# An antibody Fv against the sulfur reduction protein DsrE

The surface we are concerned with lies on DsrE, a sulfur reduction protein from Lactiplantibacillus. The antibody covered a helix bearing both acidic and basic side chains, a neighbouring stretch of strands, and a loop with an exposed proline.

The target sequence: MTNLVVHVDEPAKVAMAISNVQNFVAVRPTSTVVVVVNGPAITTLTTSAWDALRQALPQVEIDACHNAMASHQISKAQLPSTVTIVPAGVVRIADLQAEGYAYLRP

The starting Fv: VH: QVQLVQSGAEVKKPGSSVKVSCKASGGTFSNLAISWVRQAPGQGLEWMGRIIPSNGITNYAQKFQGRVTITADESTSTAYMELSSLRSEDTAVYYCASNPRRKASDETRLDIWGQGTMVTVSS VL: DIQMTQSPSSLSASVGDRVTITCRASQGNIYYVAWYQQKPGKAPKLLIYDADDLQTGVPSRFSGSGSGTDFTFTISSLQPEDIATYYCQQFEGGVFTFGGGTKVEIK

Computed backbone of the complex, before any changes:
């Protein structure tokens, strides 16, 4: 069973990332998928950009990089309650890969 | 709901090994990370290590590296902890514990605990 | 491995008192801190995770706070059933470390 970590750091890649996650889950419905959002893409978490994914696949974890939130002046209150805040997106990705997650950057 | 049931108490001689089992029920075993935590009489908790049963990846506390081996058998939904070269200081209750995996971020804590297994090391 | 120094090792307080327990990490910028309650002869029970998140079913008089290296666990109004030993725990890179514990008694 292959678990997947999807790294989204560019706002322009959000739609492709969502499509990739939906396609992966369709083939591998029991795998764990974690989306880690950092860099400029962090601003998309305060918008409707992720709504379709959160509604269609609520089991998919979306992680927000706290350091990116701080750089873009985004507070926890501005994020959907289902988004998980992690201290550093790159550390989260490294730890998930150490746990056997495959890495995808759309 | 996941439940963890451990094997019974053991009495061992110094220099021998002990292998404690932890059987999971009521959930998907491959979604767990199973940790082992011990507690000597009147003492605090010591984490020993963990296994991710779905891929066999383990992490061990530095103190136990080289003496502890943690394994899992998905077909029986059972994790095992084997501690070698036993000394009297290894007399303790040994717990298995896991996260109830709803998210990958749930791995940061131990929500579900087994009942504990007393291991006594004496001559 | 990151060490967690927990203090005090024991305390006595009256019913209704505010109780505060601290843990300090040996390395900076840890984030995943949990707090457990353990009664004699029982396995630990998770109360708080990720520094300040309350576990489901845990009374709201229990809380956690802190960041970096310094973390605090608080019982806002001590109850008789809160007599127990409390442990902090950190998680980083697949590794857990427990604090030494704090025994809480009622005067």
């Amino acid at each position: 069973m292959t678990n997947l970590v999807v790294h989204v750091d560019e706002p322009a890649k959000v739609a492709m990332a969502i499509s990739n996650v939906q396609n992966f889950v369709a083939v591998r419905p029991t795998s764990t998928v974690v989306v880690v959002v950092n860099g400029p893409a962090i601003t998309t978490l305060t918008t409707s950009a992720w709504d379709a994914l959160r509604q269609a696949l609520p089991q998919v974890e979306i992680d927000a990089c706290h350091n990116a939130m701080a750089s873009h002046q985004i507070s926890k209150a501005q994020l959907p309650s289902t988004v998980t805040i992690v201290p550093a997106g790159v550390v989260r990705i490294a730890d998930l890969q150490a746990e056997g997650y495959a890495y995808l950057r759309p | 709901q996941v439940q963890l049931v451990q094997s019974g108490a053991e009495v061992k001689k110094p220099g021998s090994s002990v292998k404690v089992s932890c059987k999971a029920s009521g959930g998907t075993f491959s979604n767990l990370a199973i940790s082992w935590v011990r507690q000597a009489p009147g003492q605090g908790l010591e984490w020993m290590g963990r296994i991710i049963p779905s891929n066999g990846i383990t992490n061990y506390a530095q103190k136990f590296q080289g003496r502890v081996t943690i394994t899992a058998d998905e077909s029986t939904s059972t994790a095992y902890m084997e501690l070698s070269s036993l000394r009297s200081e290894d007399t303790a209750v040994y717990y298995c514990a896991s996260n109830p995996r709803r998210k990958a971020s749930d791995e940061t804590r131990l929500d579900i605990w087994g009942q504990g297994t007393m291991v006594t090391v004496s001559s | 491995d990151i060490q967690m120094t927990q203090s005090p090792s024991s305390l006595s307080a009256s019913v209704g008192d505010r109780v505060t327990i601290t843990c300090r990490a040996s390395q900076g910028n840890i984030y995943y801190v949990a707090w457990y309650q353990q009664k004699p002869g029982k396995a630990p029970k998770l109360l708080i995770y990720d520094a300040d998140d309350l576990q489901t079913g845990v009374p709201s008089r229990f809380s956690g706070s802190g960041s970096g290296t310094d973390f605090t666990f608080t019982i806002s109004s001590l109850q008789p059933e809160d007599i127990a030993t409390y442990y902090c725990q950190q998680f980083e890179g697949g590794v857990f470390t427990f604090g030494g514990g704090t025994k809480v008694e009622i005067k």

All the structures and binding effects you will meet came from computational prediction, with none measured at the bench. HC and LC mark the binder's heavy and light chains, each numbered sequentially.

At the outset, target E99 was the hub. HC R50 formed a salt bridge with it, HC I52 and I57 lay against it, and HC N55 hydrogen-bonded to its backbone. CDR-H3 reached target E61 and R92, while two CDR-L1 tyrosines rested on target P87.

## CDR-L3 and the rim of the interface

The first variant combined HC D111A, at a CDR-H3 position without lasting target contact, and LC F91Y, where the CDR-L3 phenylalanine only grazed target E99. The pair was predicted to be strongly deleterious. No reliable pose emerged, leaving no contacts to explain why.

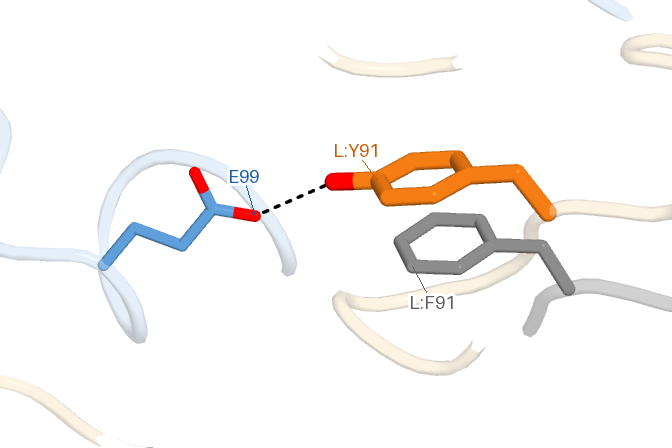
LC F91Y beside target E99, with the old side chain gray, the new one orange and the target blue. Throughout, dashed lines are the polar contacts of just the one model drawn; the discussion ignores those that don't recur across predictions.

Next came LC A51I in CDR-L2 and LC G94Q in CDR-L3, replacing two small residues that had no persistent contact with DsrE. This was a much poorer predicted binder. It could not be placed with confidence, and neither mutation could be singled out.

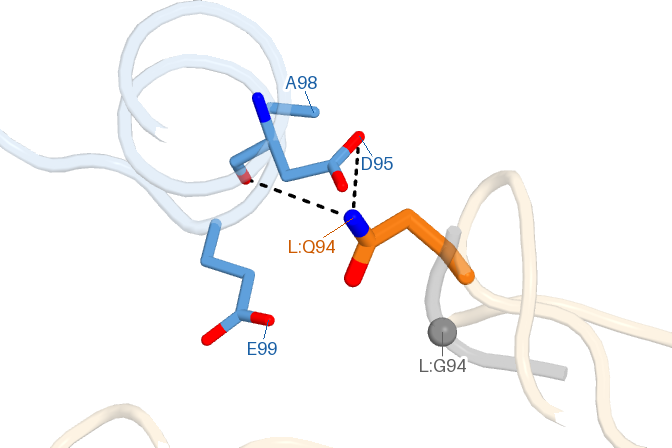
LC G94Q with target D95, A98 and E99.

LC G94Q was then combined with HC S30T in CDR-H1 and HC P53T in CDR-H2. Of the old residues, only the serine reached the target, brushing M1. The combination was predicted to be beneficial and became the parent sequence. LC Q94 hydrogen-bonded to target D95 and lay against E99, HC T30 settled onto target M1, and HC T53 found no regular partner. Hydrogen bonds also appeared from HC N31 to target T32 and from HC K103 to the backbone of target T82. The wider footprint plausibly helped, though the credit could not be divided.

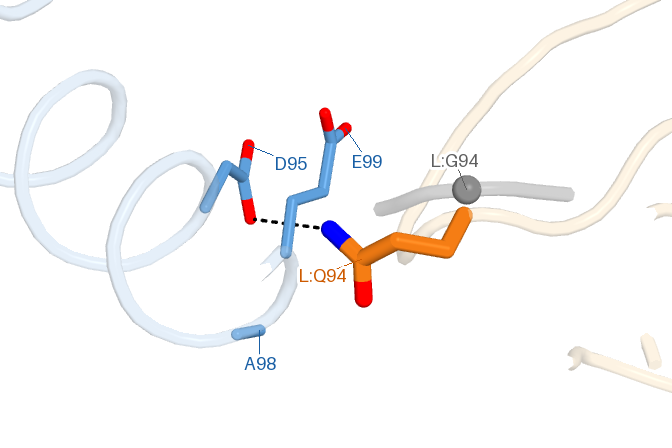
LC G94Q alongside target helix residues D95, A98 and E99.

## The light chain around target P87 and E99

LC Y32H changed just one of the tyrosines resting on target P87. Predicted binding was far poorer than for the new parent sequence. Histidine held no stable contact, suggesting that its smaller, more polar ring covered this nonpolar patch badly.

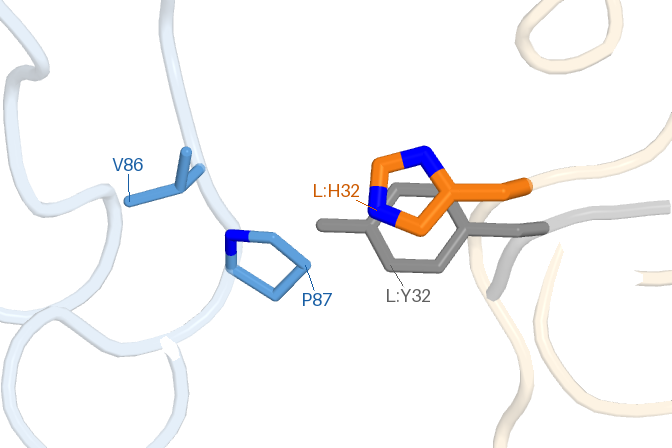
LC Y32H near target V86 and P87.

Another variant replaced both tyrosines on target P87, through LC Y31V and Y32F, and added LC I30E at a position with no settled contact. Together they were predicted to be strongly deleterious. The Fv adopted a different pose, with LC V31 against target H66 and K76, and LC F32 against target H66, I85, V86 and P87. That local packing apparently did not compensate for the rearrangement.

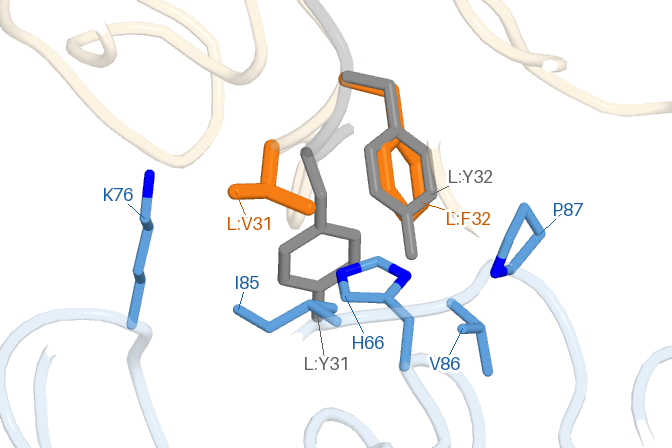
LC Y31V and Y32F with target H66, K76 and I85 to P87, the old binder overlaid on the new pose.

Now consider LC Y31V, A51I and F91Y. The tyrosine had leaned on target P87, the alanine had lacked a steady partner, and the phenylalanine had skimmed target E99. The result was a much poorer predicted binder. LC V31 still met target P87, LC I51 remained unengaged, and LC Y91 gained a hydrogen bond to target E99. However, HC N31 lost its bond to target T32, and LC Q94 its packing against target E99. One new hydrogen bond may have come at the cost of fit elsewhere.

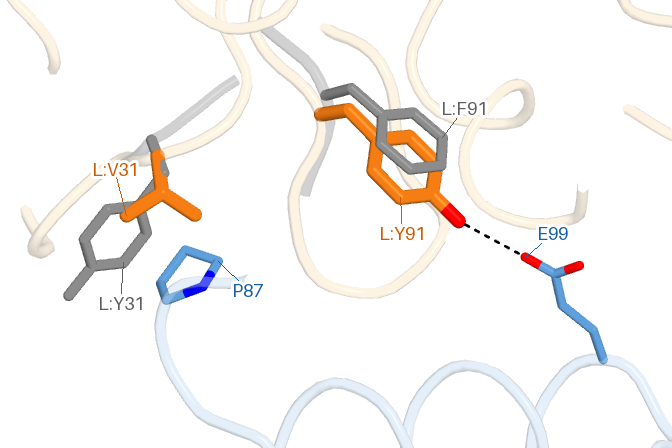
LC Y31V and F91Y with target P87 and E99.

Pairing LC Y32F with LC F91Y removed a hydroxyl from the ring on target P87 and added one to the ring grazing target E99. The exchange was predicted to be highly deleterious. Without a dependable pose, its structural cause stayed unclear.

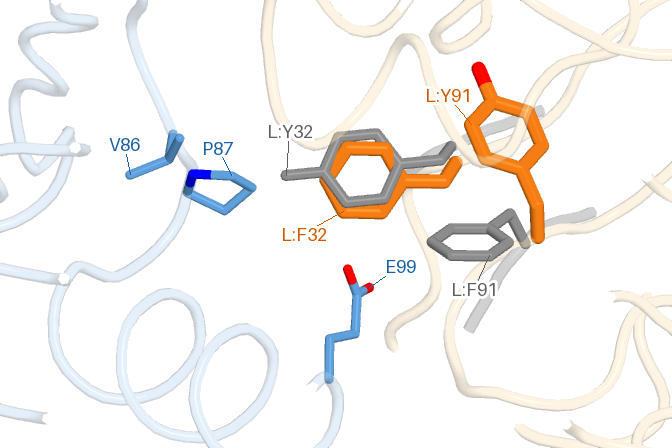
LC Y32F and F91Y overlaid on the earlier pose, near target V86, P87 and E99.

LC Y31E, Y32R and Q94R introduced charges in place of the tyrosines on target P87 and the glutamine contacting target D95 and E99. This variant was a far poorer predicted binder. LC E31 still touched target P87, but LC R32 sat near target R92, where repulsion was likely. LC R94 lay against target A98 and E99 without the hydrogen bond to D95, and HC K103 lost its bond to target T82. LC E92 no longer sat near the like charge of target D95, but any relief was evidently insufficient.

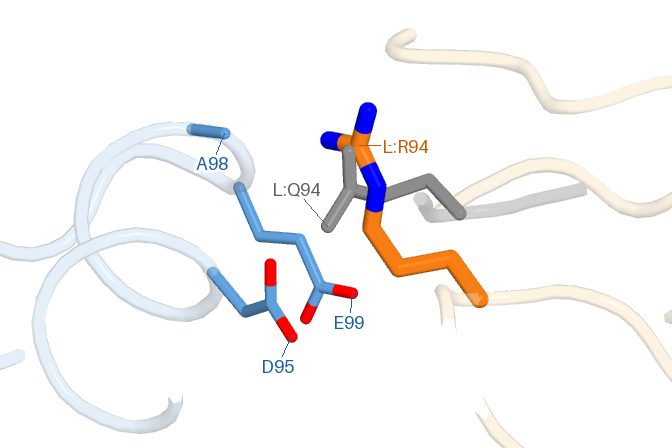
LC Q94R beside target D95, A98 and E99.

LC Y31V and Y32F, again replacing the rings on target P87, were next joined by LC A51I at a non-contacting position. The prediction was strongly deleterious. The pose shifted, putting LC V31 on target H66, K76 and I85, and LC F32 on target H66 and I85 to P87, while LC I51 just reached target K76. Both variants with this altered packing shared LC Y31V and Y32F, hinting that the original pair helped orient the Fv.

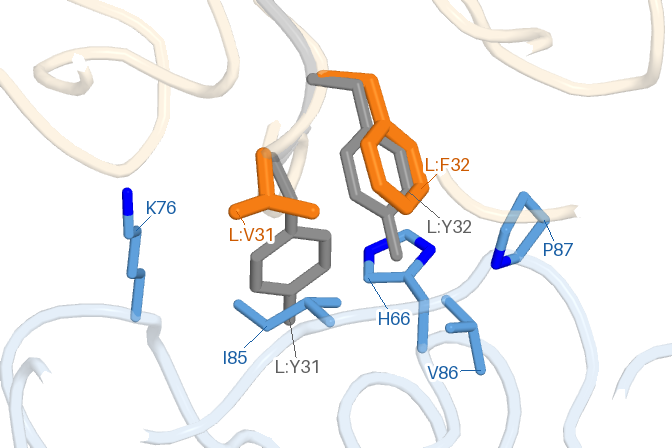
LC Y31V and Y32F among target H66, K76 and I85 to P87, with the old binder superimposed on the new pose.

## The heavy chain at target E61 and E99

Over on the heavy chain, HC I52L altered a residue lying against target E99, while HC A104L and S105G altered two whose backbones hydrogen-bonded to target E61. These mutations were predicted to be severely deleterious, and gave no trustworthy pose. Backbone bonds depend on loop shape, which a bulky leucine or flexible glycine might have disturbed, although HC I52L could also have been responsible.

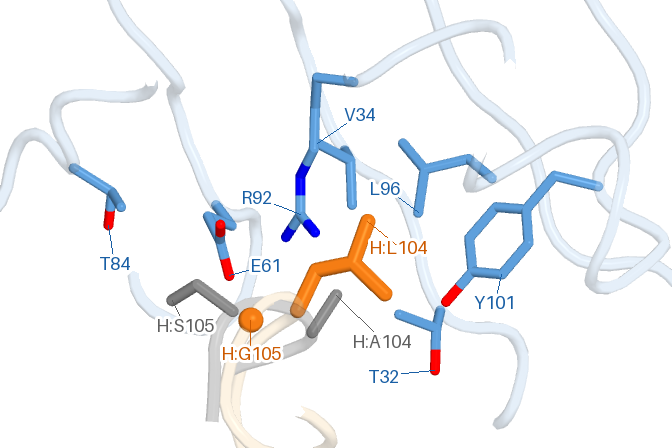
HC A104L and S105G with target E61 and surrounding residues, including T32, V34 and T84.

## The light chain along the helix and proline loop

LC Y31V and F91Y were also tried as a pair, changing the tyrosine on target P87 and the phenylalanine at the edge of target E99. They made a much poorer predicted binder. Both new residues kept roughly the old contacts, but HC K103 lost its bond to target T82 and LC Q94 its packing on target E99. The damage may therefore have been indirect.

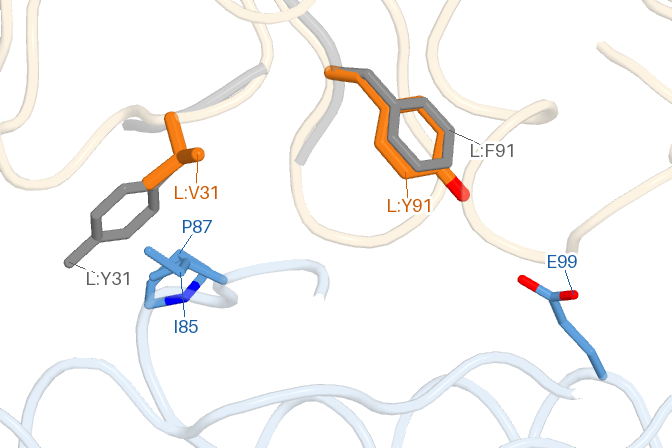
LC Y31V and F91Y with target I85, P87 and E99, the old binder laid over the new pose.

The single mutation LC Q94L removed the amide that hydrogen-bonded to target D95, in a side chain that also touched target E99. It was predicted to be beneficial and entered the parent sequence. Leucine nestled against target D95, A98 and E99. Even an acidic helix offers nonpolar surface, here an alanine methyl and the carbon stems of two acids, and covering it was probably worth more than an exposed hydrogen bond.

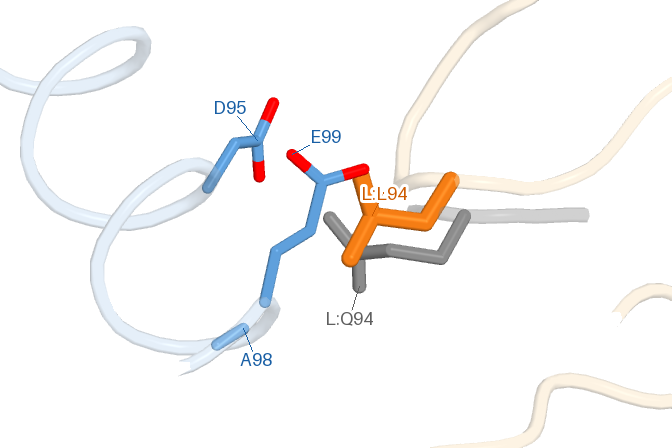
LC Q94L against target D95, A98 and E99.

On that background came LC Y31V, Y32F and F91Y. Both tyrosines had rested on target P87, while the phenylalanine now had no consistent contact. Predicted binding was far poorer. No convincing pose was found, so contacts offered no explanation.

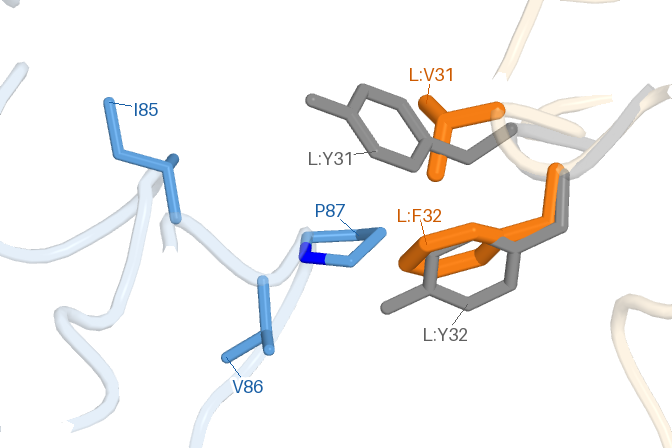
LC Y31V and Y32F placed on the earlier pose, with target I85, V86 and P87.

Then LC F91Y was made alone, at that same unengaged position. One added hydroxyl was predicted to be strongly deleterious. The tyrosine found no lasting partner either, yet hydrogen bonds from HC R101 to target Y101 and from HC K103 to target T82 disappeared, as did the close approach of LC E92 to target D95. This part of CDR-L3 commonly abuts CDR-H3, so the hydroxyl may have unsettled that loop. Every variant carrying it had fared much worse than its parent sequence.

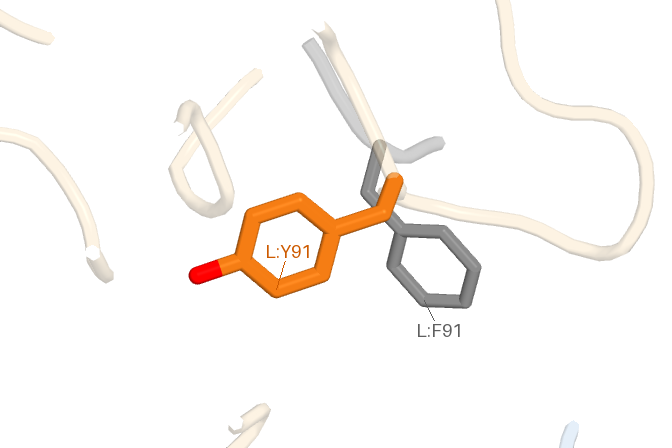
LC F91Y, with no target residue near enough to draw.

## The two chains around target R92

HC E107K reversed a charge that had formed a salt bridge with target R92 but also sat near the like charge of target E99. It came with LC Y32F, at the ring on target P87. This variant was a better predicted binder, and both mutations were kept.

HC K107 made no sustained contact, while LC F32 now lay against target T84, V86 and R92. HC R50 added packing on target E99, and HC R102 touched target Q59 and hydrogen-bonded to the backbone of target P29. The bonds from HC R101 to target Y101 and HC K103 to target T82 were lost. Reduced repulsion and new packing may have outweighed the lost bonds and salt bridge, but neither mutation was tested alone.

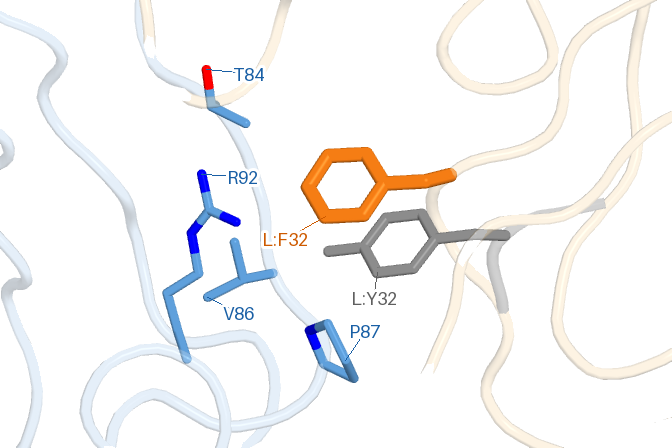
LC Y32F with target T84, V86, P87 and R92.

## The whole interface

That variant was the best overall, a far better predicted binder than the start, with a confidently modelled interface. It carried HC S30T, P53T and E107K, together with LC Y32F and G94L, the latter reached by way of glutamine.

The final Fv: VH: QVQLVQSGAEVKKPGSSVKVSCKASGGTFTNLAISWVRQAPGQGLEWMGRIITSNGITNYAQKFQGRVTITADESTSTAYMELSSLRSEDTAVYYCASNPRRKASDKTRLDIWGQGTMVTVSS VL: DIQMTQSPSSLSASVGDRVTITCRASQGNIYFVAWYQQKPGKAPKLLIYDADDLQTGVPSRFSGSGSGTDFTFTISSLQPEDIATYYCQQFEGLVFTFGGGTKVEIK

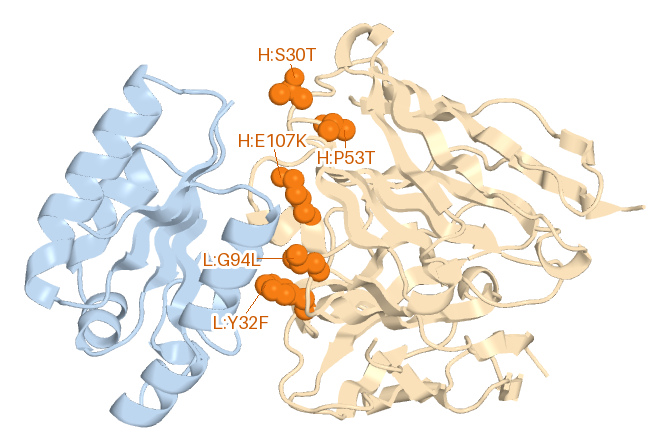
The final complex, with the target pale blue, the binder pale orange and side chains that differ from the start as orange spheres.

So what did this target want? The predictions favored a design that surrounded target E99 with an arginine at HC 50, aliphatic side chains at HC 52 and 57, and a hydrogen-bonding asparagine at HC 55. Small residues at HC 104 and 105 presented their backbones to target E61, and HC T30 and N31 covered the target's amino terminus. Several of these positions were never varied, so their roles rested on modelled contacts alone.

On the light chain, the predictions favored leucine at LC 94 against the helix, tyrosine at LC 31 over target H66, I85 and P87, and a six-membered aromatic ring at LC 32, with phenylalanine succeeding only alongside HC E107K. They argued against histidine at LC 32 and, less cleanly, against adding charges to CDR-L1. They also favored keeping phenylalanine at LC 91, where a hydroxyl was costly even with little or no contact with the target.